# Fitting a minibinder to a RelE/ParE family toxin

The site on this type II toxin-antitoxin RelE/ParE family toxin, from an unclassified Flavobacterium, posed a problem of mixed chemistry. Its helical face placed acidic side chains among hydrophobic ones, while the neighboring strands and loops mingled tyrosines with charges of both signs. A binder had to cover the nonpolar surface without stranding polar groups that had given up their water.

Target sequence: MNYSLKILAVSKQDIKEIALWYGGKQSNLEKKFINAVKKEVSIIHKNPFLYQIRYDDVRIAFTATFPYSIHFTIYQTTIVIKAVYHTSRNSKIWVNQD

Starting binder, 94 residues: MKKEIAKELLEHTKKQLKVVEEYKKTGKFDKKEFNKQLKKRVAVLMKAKKAGLDDQFPPGGFLKNSPKSGKGDSPEELIKAFKKRIKRYEKILQ

Computed backbone of the complex, before any changes:
């Protein structure tokens, strides 16, 4: 079954904001962050059920290198990327930070 | 300094909310104004970083989300998301 992929507008704006913020720190980091997100979203798209549900109906993936979590759901045949959050220095995931 | 950062973020986030509210009302999305305010938010977040406050004001979304957000990209969902961000900044200012 091929799932369609949808990134919520608020998530797209958050990704753009984070990318610009990293670009302000060092010019090459904007592109590196966008690529890290794209790579993880691609993995989610190919195998969304590899990620267990963490809260409600939400699953969580982590970007390589960058301290960001990608929160998504699966509704019918659509993968919905609903949020991109800073996970920071906590080795525990999302539940303990909220 | 923390309250100054929160106040600046609140200002720019309210302006983004206004763009989304107008989009809901008219169907027209003012991309220029929205992106202008996004860039202004980034400048404030860089100021927070320089002040050592980036743990409290990281770029991107907040960890708190609506547990029932499965409806996709409606103007109503966007408004809800921006209102949550505003509420968090208002709490810091209290």
């Amino acid at each position: 079954m091929n799932y369609s992929l949808k990134i919520l507008a608020v998530s797209k704006q958050d990704i753009k904001e984070i990318a610009l913020w990293y670009g302000g720190k060092q010019s090459n980091l904007e592109k590196k962050f966008i690529n890290a997100v794209k790579k993880e979203v691609s993995i989610i798209h190919k195998n969304p059920f590899l990620y267990q549900i963490r809260y409600d109906d939400v699953r969580i993936a982590f970007t390589a290198t960058f301290p960001y979590s990608i929160h998504f759901t699966i509704y019918q045949t659509t993968i919905v990327i609903k949020a991109v959050y800073h996970t920071s220095r906590n080795s525990k995931i999302w539940v303990n930070q909220d | 300094m923390k309250k100054e950062i929160a106040k600046e973020l609140l200002e720019h986030t309210k302006k983004q909310l206004k763009v989304v509210e107008e989009y809901k009302k008219t169907g027209k999305f003012d991309k220029k104004e929205f992106n202008k305010q996004l860039k202004k938010r980034v400048a404030v977040l860089m100021k927070a970083k320089k002040a050592g406050l980036d743990d409290q004001f990281p770029p991107g979304g907040f960890l708190k989300n609506s547990p029932k957000s499965g409806k996709g990209d409606s103007p109503e969902e966007l408004i809800k998301a921006f209102k949550k961000r505003i509420k968090r900044y208002e709490k810091i200012l209290q």

All structures and binding changes described here were computational predictions, not experimental observations. Each mutant was made from and compared with the template, meaning the best design up to that point.

## The target's helical face

The first mutant changed binder Arg41 to Asp and Arg85 to Gln. The arginines had formed salt bridges with target Glu17 and Asp14, respectively. Computed binding went down sharply, and the mutant could not be placed reliably on the target. Removing both positive charges and setting an acid near Glu17 probably spoiled the charge match, though neither substitution was tested alone.

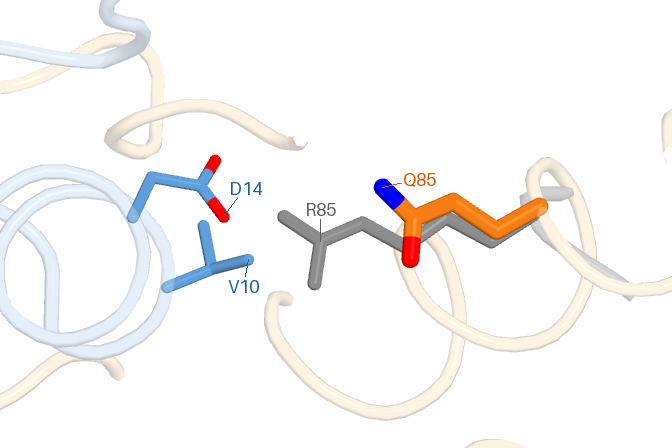
Arg85 to Gln, overlaid on the template's pose near target Val10 and Asp14, with the old side chain gray, the new one orange and target residues blue. Here and below, any dashes link polar atoms that lie close in one sampled model; the text follows the consensus of the predictions, so the two can differ.

Binder Pro59, a loop residue resting against target Ile18 and Trp21, was changed to Trp. This sent computed binding far down, leaving no dependable model of the complex. The spot may have needed proline's compact ring and constrained backbone more than extra hydrophobic area.

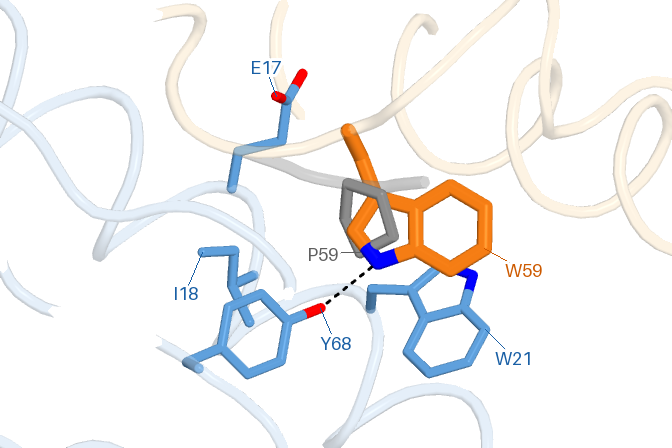
Pro59 to Trp, with target Glu17, Ile18, Trp21 and Tyr68.

Next came binder Pro58 to Glu with Leu78 to Ala. The proline had no persistent contact, while the leucine, in the third helix, lay against target Ala9 and Val10. Computed binding went down steeply, and the binding mode became uncertain. A looser loop, an added acid or lost nonpolar packing could each have contributed.

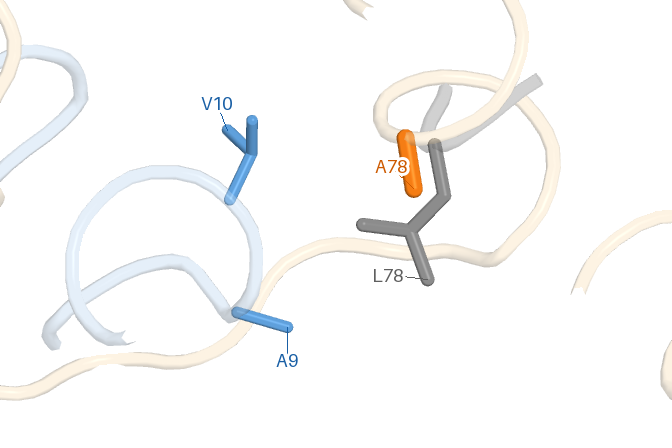
Leu78 to Ala, overlaid on the template's pose beside target Ala9 and Val10.

Binder Val42 to Met was paired with Gly60 to Asp. The valine had touched target Glu17, Leu20 and Trp21, and the glycine backbone had hydrogen-bonded to Glu17. Computed binding went down a long way, with no trustworthy pose. Aspartate could have repelled Glu17, or the longer methionine could have crowded the helices.

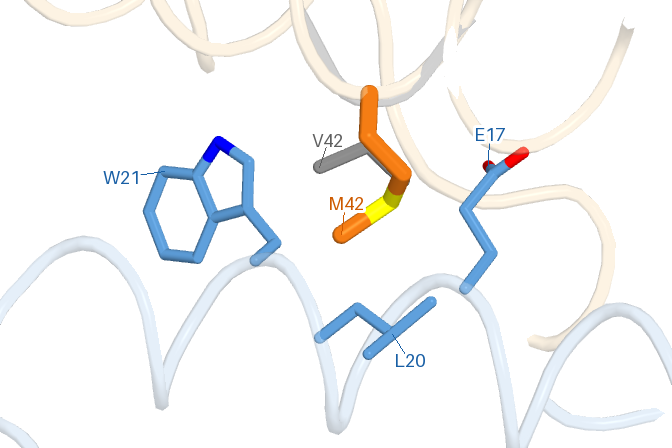
Val42 to Met, overlaid on the template's pose beside target Glu17, Leu20 and Trp21.

## The binder's long loop and flanking helices

Binder Leu45, which lay on target Glu17, went to Val, and Phe62, which grazed target Tyr85, went to Met. Computed binding stayed about level, so the template was kept. Val45 now touched target Trp21 and Met62 reached target Ile93, while binder Lys64 gained a salt bridge to target Asp56 and a backbone hydrogen bond to Tyr85. These modest nonpolar swaps seemed to rearrange contacts without net benefit.

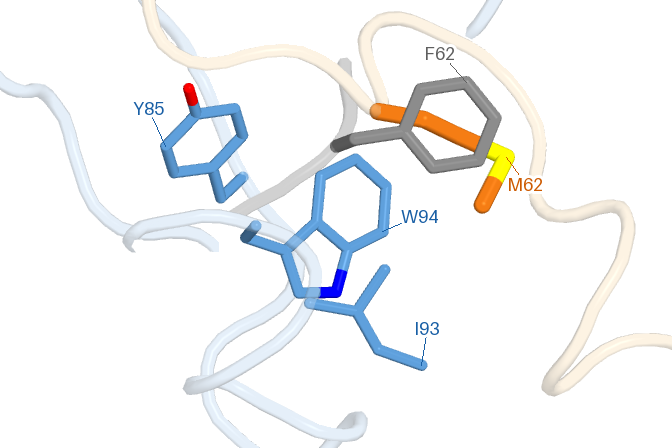
Phe62 to Met, with target Tyr85, Ile93 and Trp94.

The same positions on the binder's helix and loop could also take other shapes, as in Leu45 to Tyr with Pro59 to Val. The originals had covered target Glu17 and the Ile18/Trp21 patch, respectively. Computed binding went down heavily, and no convincing complex emerged. Valine lacked proline's ring, but tyrosine's bulk was an equally possible cause.

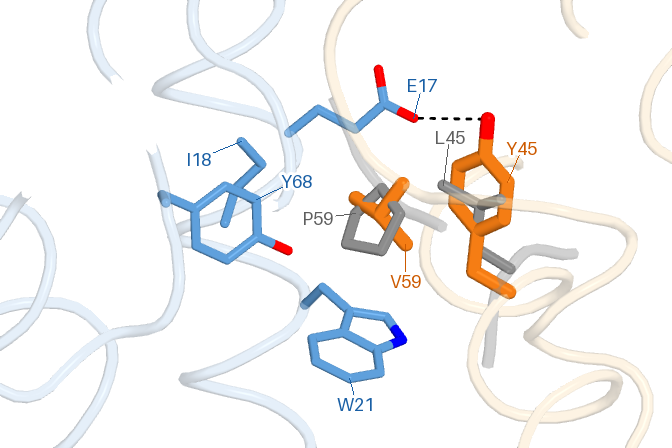
Pro59 to Val and Leu45 to Tyr, with target Glu17, Ile18, Trp21 and Tyr68.

Binder Pro59 to Tyr was then combined with Asp73 to Phe. Proline had the same Ile18 and Trp21 partners on the target, while the aspartate lay against target Lys6, Leu8 and Ala9 and hydrogen-bonded to the Ala9 backbone. The result was a large step down in computed binding, without a credible pose. Phenylalanine could not make that hydrogen bond, although losing the proline might have been enough.

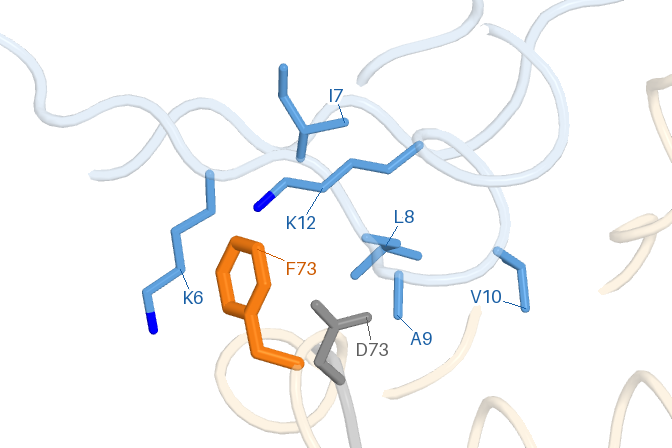
Asp73 to Phe, with target residues including Lys6, Leu8 and Ala9.

Binder Lys64, a loop residue that only brushed target Tyr85, was changed to Pro. Computed binding went up, and this mutant became the template. Pro64 settled against target Tyr55. Elsewhere, binder Lys49 gained packing on target Lys25, and binder Leu78 left target Ala9 and Val10. Proline probably helped by stiffening the loop and offering a nonpolar ring to the tyrosine.

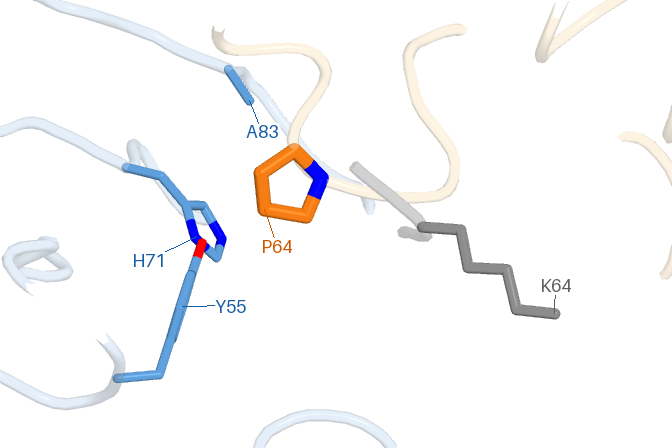
Lys64 to Pro, with the old binder overlaid on the new pose near target Tyr55, His71 and Ala83.

## The helices around target Gln13

On this template, binder Leu38 went to Phe and Phe82 to Leu. Leu38 had spanned target Gln13, Lys16 and Glu17, and Phe82 had touched Gln13. Computed binding went down markedly. Phe38 kept those partners and added target Leu20, but Leu82 made no lasting contact, and binder Val42 lost target Trp21. New contacts also appeared, including a salt bridge from binder Arg85 to Glu17, so the contacts did not readily explain so large a loss.

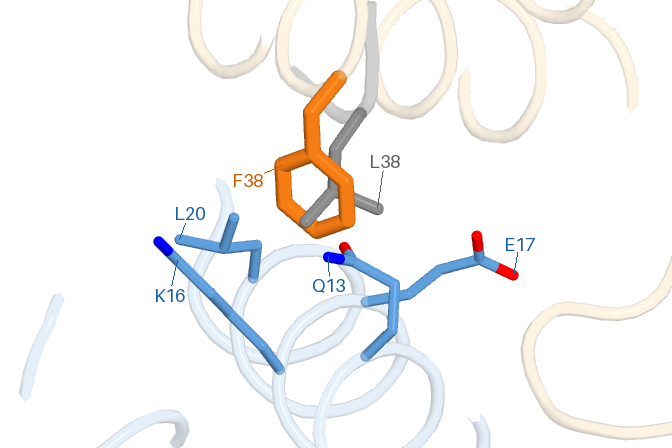
Leu38 to Phe, with target Gln13, Lys16, Glu17 and Leu20.

Binder Phe34 to Ser and Arg41 to Asn replaced a ring lying on target Gln13 and the salt-bridge partner of target Glu17. Down went computed binding, by a wide margin, and the pose was left unresolved. Short, neutral side chains presumably could supply neither the packing nor the charge.

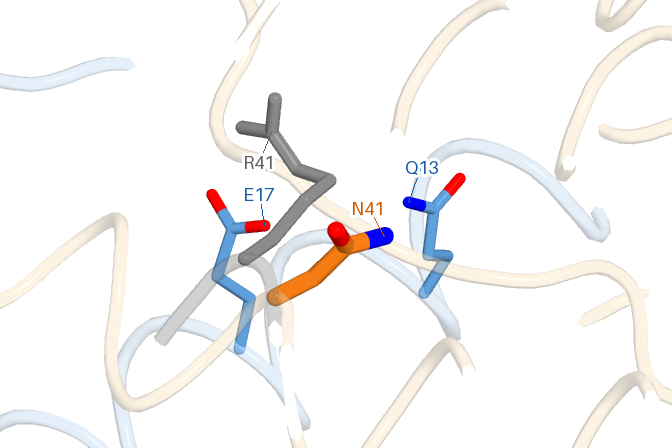
Arg41 to Asn, overlaid on the template's pose near target Gln13 and Glu17.

## The loop across the target's strands

Binder Gly61 to Lys came with Ser66 to Pro. The glycine backbone had hydrogen-bonded to target Asp14 and Val84, while the serine just skimmed target Leu8 and Lys82. Computed binding went up, and both substitutions entered the template.

Lys61 kept the bond to Asp14, lost the one to Val84 and leaned on target Tyr85. Pro66 nestled among target Tyr55, Lys82, Ala83 and Tyr85, as binder Pro64 left Tyr55. Binder Phe62 also gained contacts with target Val10 and Asp14. A rigid ring among tyrosines was a plausible benefit, but the credit belonged to the pair.

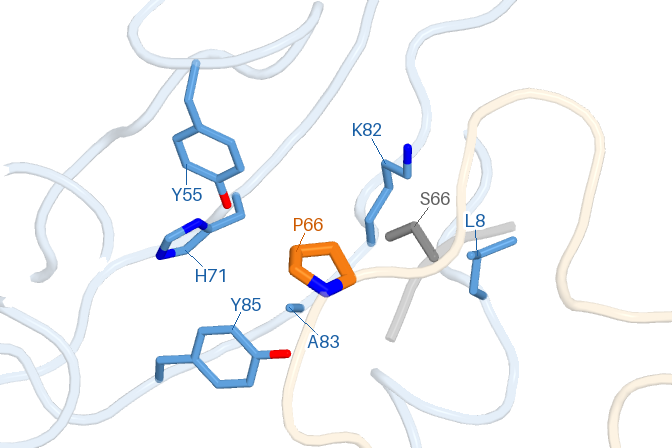
Ser66 to Pro, with target residues including Tyr55, Lys82, Ala83 and Tyr85.

Binder Lys49, lying against target Trp21 and Lys25, went to Ser, while Phe82, by then without a stable contact, went to Ile. Computed binding hardly moved, and neither was adopted. Ser49 still touched Trp21 and hydrogen-bonded to Lys25, while Ile82 stayed clear of the target. The new polar bond may have made up for the shorter side chain.

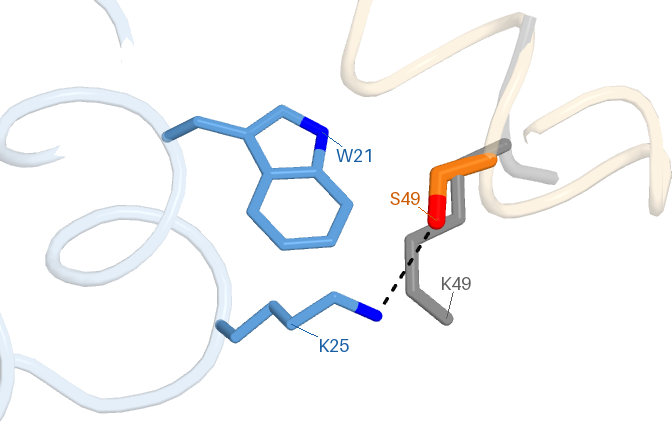
Lys49 to Ser, with target Trp21 and Lys25.

In the binder's first helix, Gln16, which lightly touched target Gln13, went to Phe, together with Pro59 to Thr at the target's Ile18/Trp21 patch. Computed binding went down greatly. Phe16 found no regular partner. Thr59 retained proline's contacts, but the pose shifted, and binder Asn65 and Ser69 lost hydrogen bonds to target Tyr85 and Asp57. This fitted the idea that Pro59 shaped the loop, although Phe16 could have shared the blame.

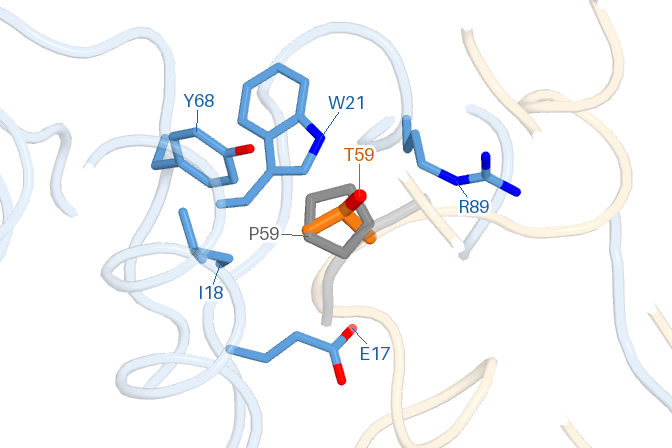
Pro59 to Thr, with target residues including Ile18, Trp21 and Tyr68.

Binder Asn65 to Lys was made with Lys71 to Tyr. The asparagine had a backbone hydrogen bond to target Tyr85, and the lysine was in marginal contact with target Leu8. Computed binding went up, making this mutant the template.

Lys65 lay along target Tyr55 and formed a salt bridge with Asp56. Tyr71 covered target Thr73, Tyr75 and Val80 and hydrogen-bonded to Asp57. Each apparently suited the mixed surface by combining a nonpolar body with a polar tip, though their shares were not separated. The pose also moved: binder Gln16 and Leu38 engaged target Gln13, and Pro58 met target His86, while binder Leu38, Val42 and Met46 released target Leu20, Trp21 and Lys25, respectively.

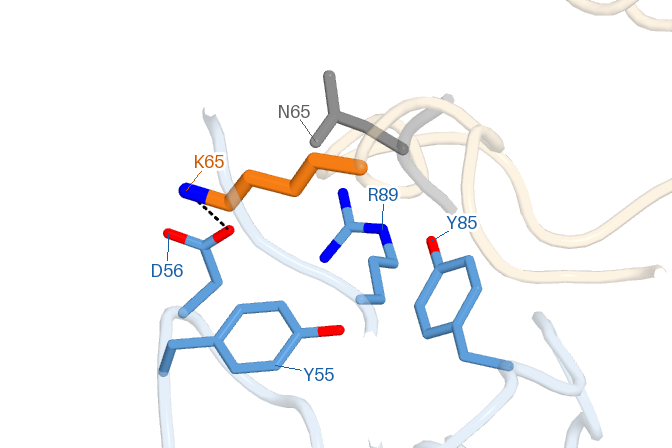
Asn65 to Lys, with target Tyr55, Asp56, Tyr85 and Arg89.

## Loop backbone contacts and the third helix

Binder Pro67, whose backbone hydrogen-bonded to target Lys82, went to Val, and Lys84, which had no sustained contact, went to Arg. Computed binding went down. Val67 kept the bond and Arg84 remained unengaged, but the binder shifted, regaining its packing on target Leu20, Trp21 and Lys25 while losing the recent Gln13 and His86 contacts. A more flexible loop was one possible cause.

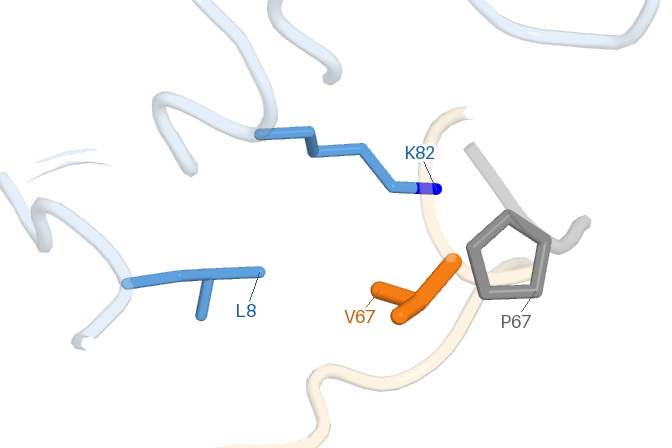
Pro67 to Val, with target Leu8 and Lys82.

Binder Leu63 to Asn altered a residue that lay on target Tyr85 and made a backbone hydrogen bond to target Arg89. With this lone substitution, computed binding went down. Asn63 had only a backbone bond to Tyr85. The pose shifted similarly, and binder Pro59 lost a backbone bond to target Tyr68. Leucine's hydrophobic cover of Tyr85 had probably helped seat the loop.

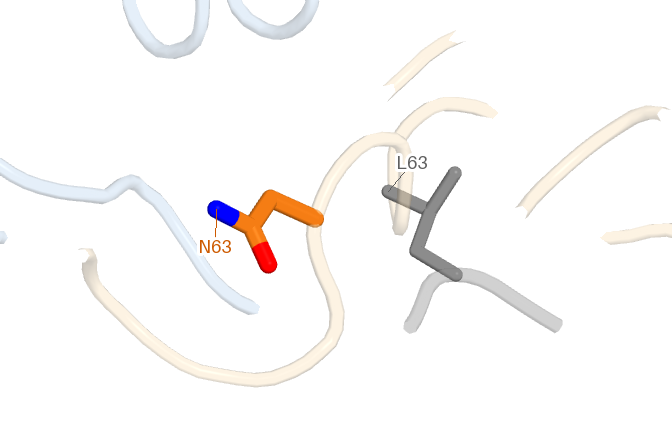
Leu63 to Asn, with the old binder overlaid on the new pose and no target residue near enough to draw.

Binder Pro66 to Ser was joined by Tyr71 to Phe. The proline had sat among target Tyr55, Lys82 and Tyr85, and the tyrosine had bonded to target Asp57 while covering Thr73, Tyr75 and Val80. Computed binding went far down. Ser66 held no contact, while Phe71 touched target Lys6, Tyr75 and Val80 but lacked the hydroxyl for Asp57. The pose moved again, suggesting that the proline ring, the hydroxyl or both had anchored it.

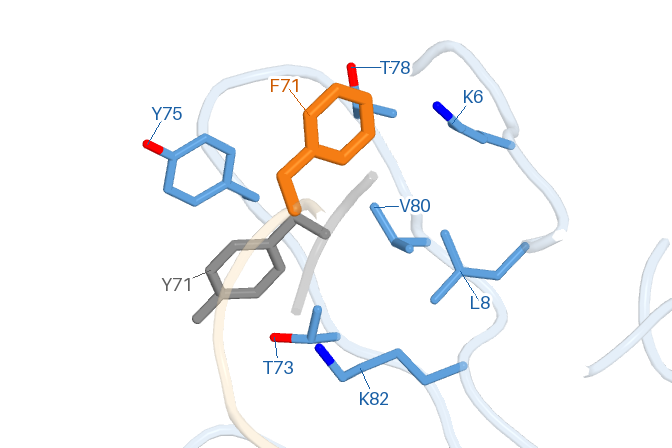
Tyr71 to Phe, with target residues including Lys6, Thr73, Tyr75 and Val80.

Binder Phe57, with no consistent target contact, went to Tyr, as did Arg85, the salt-bridge partner of target Asp14. Computed binding went down substantially. Tyr57 still made no contact. Binder Tyr85 hydrogen-bonded to Asp14, and binder Leu63 also met that acid, while binder Arg88 lost target Ile93. A neutral hydroxyl was probably a poor replacement for the charge, though Tyr57 could have disturbed the loop.

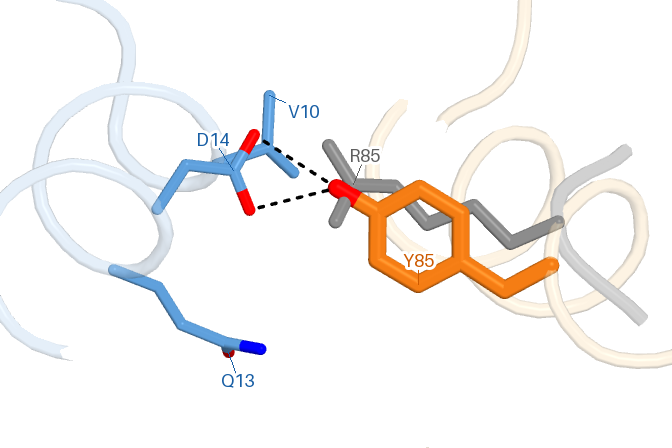
Arg85 to Tyr, with target Val10, Gln13 and Asp14.

## What the target wanted

The best design carried Gly61 to Lys, Lys64 to Pro, Asn65 to Lys, Ser66 to Pro and Lys71 to Tyr. Its computed binding was far above that of the start, and its interface was predicted with confidence.

Final sequence: MKKEIAKELLEHTKKQLKVVEEYKKTGKFDKKEFNKQLKKRVAVLMKAKKAGLDDQFPPGKFLPKPPKSGYGDSPEELIKAFKKRIKRYEKILQ

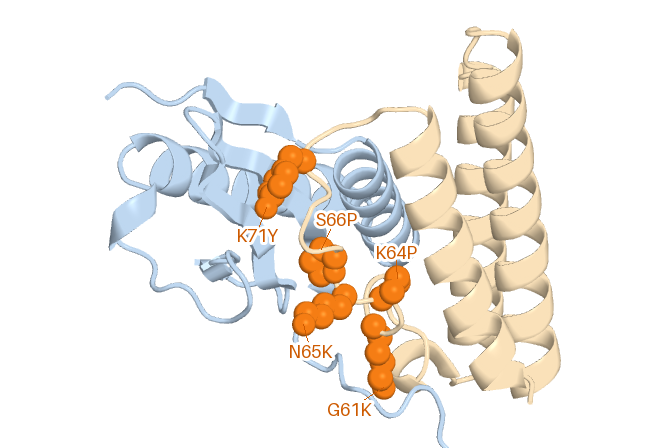
The final complex, with the target pale blue, the binder pale orange and the side chains that differ from the start as orange spheres.

On the target's helical face, the predictions favored positive partners for Glu17 and Asp14, supplied by binder Arg41 and Arg85. Nonpolar binder residues 34, 38, 42, 45 and 46 covered the stretch from target Gln13 to Gly24, and Pro59 fitted against target Ile18 and Trp21. Binder Asp73 paired with target Lys6 and the Ala9 backbone. Positions 45, 49, 62 and 82 tolerated some paired changes.

Across the strands, where the predicted gains arose, they favored a proline-rich binder loop: Pro64, Pro66 and Pro67 for shape, Leu63 against target Tyr85, Lys65 for target Tyr55 and Asp56, and Tyr71 with its ring on target Tyr75 and Val80 and its hydroxyl at Asp57. Lys61 was carried along but had no clear contact in the final model.

The predictions argued against replacing Pro59 or making position 63 polar. On the weaker evidence of paired substitutions, they also disfavored removing the arginines' charge, placing acids near target Glu17, enlarging residues on the binder's second helix, and giving up Pro66, Pro67 or the Tyr71 hydroxyl.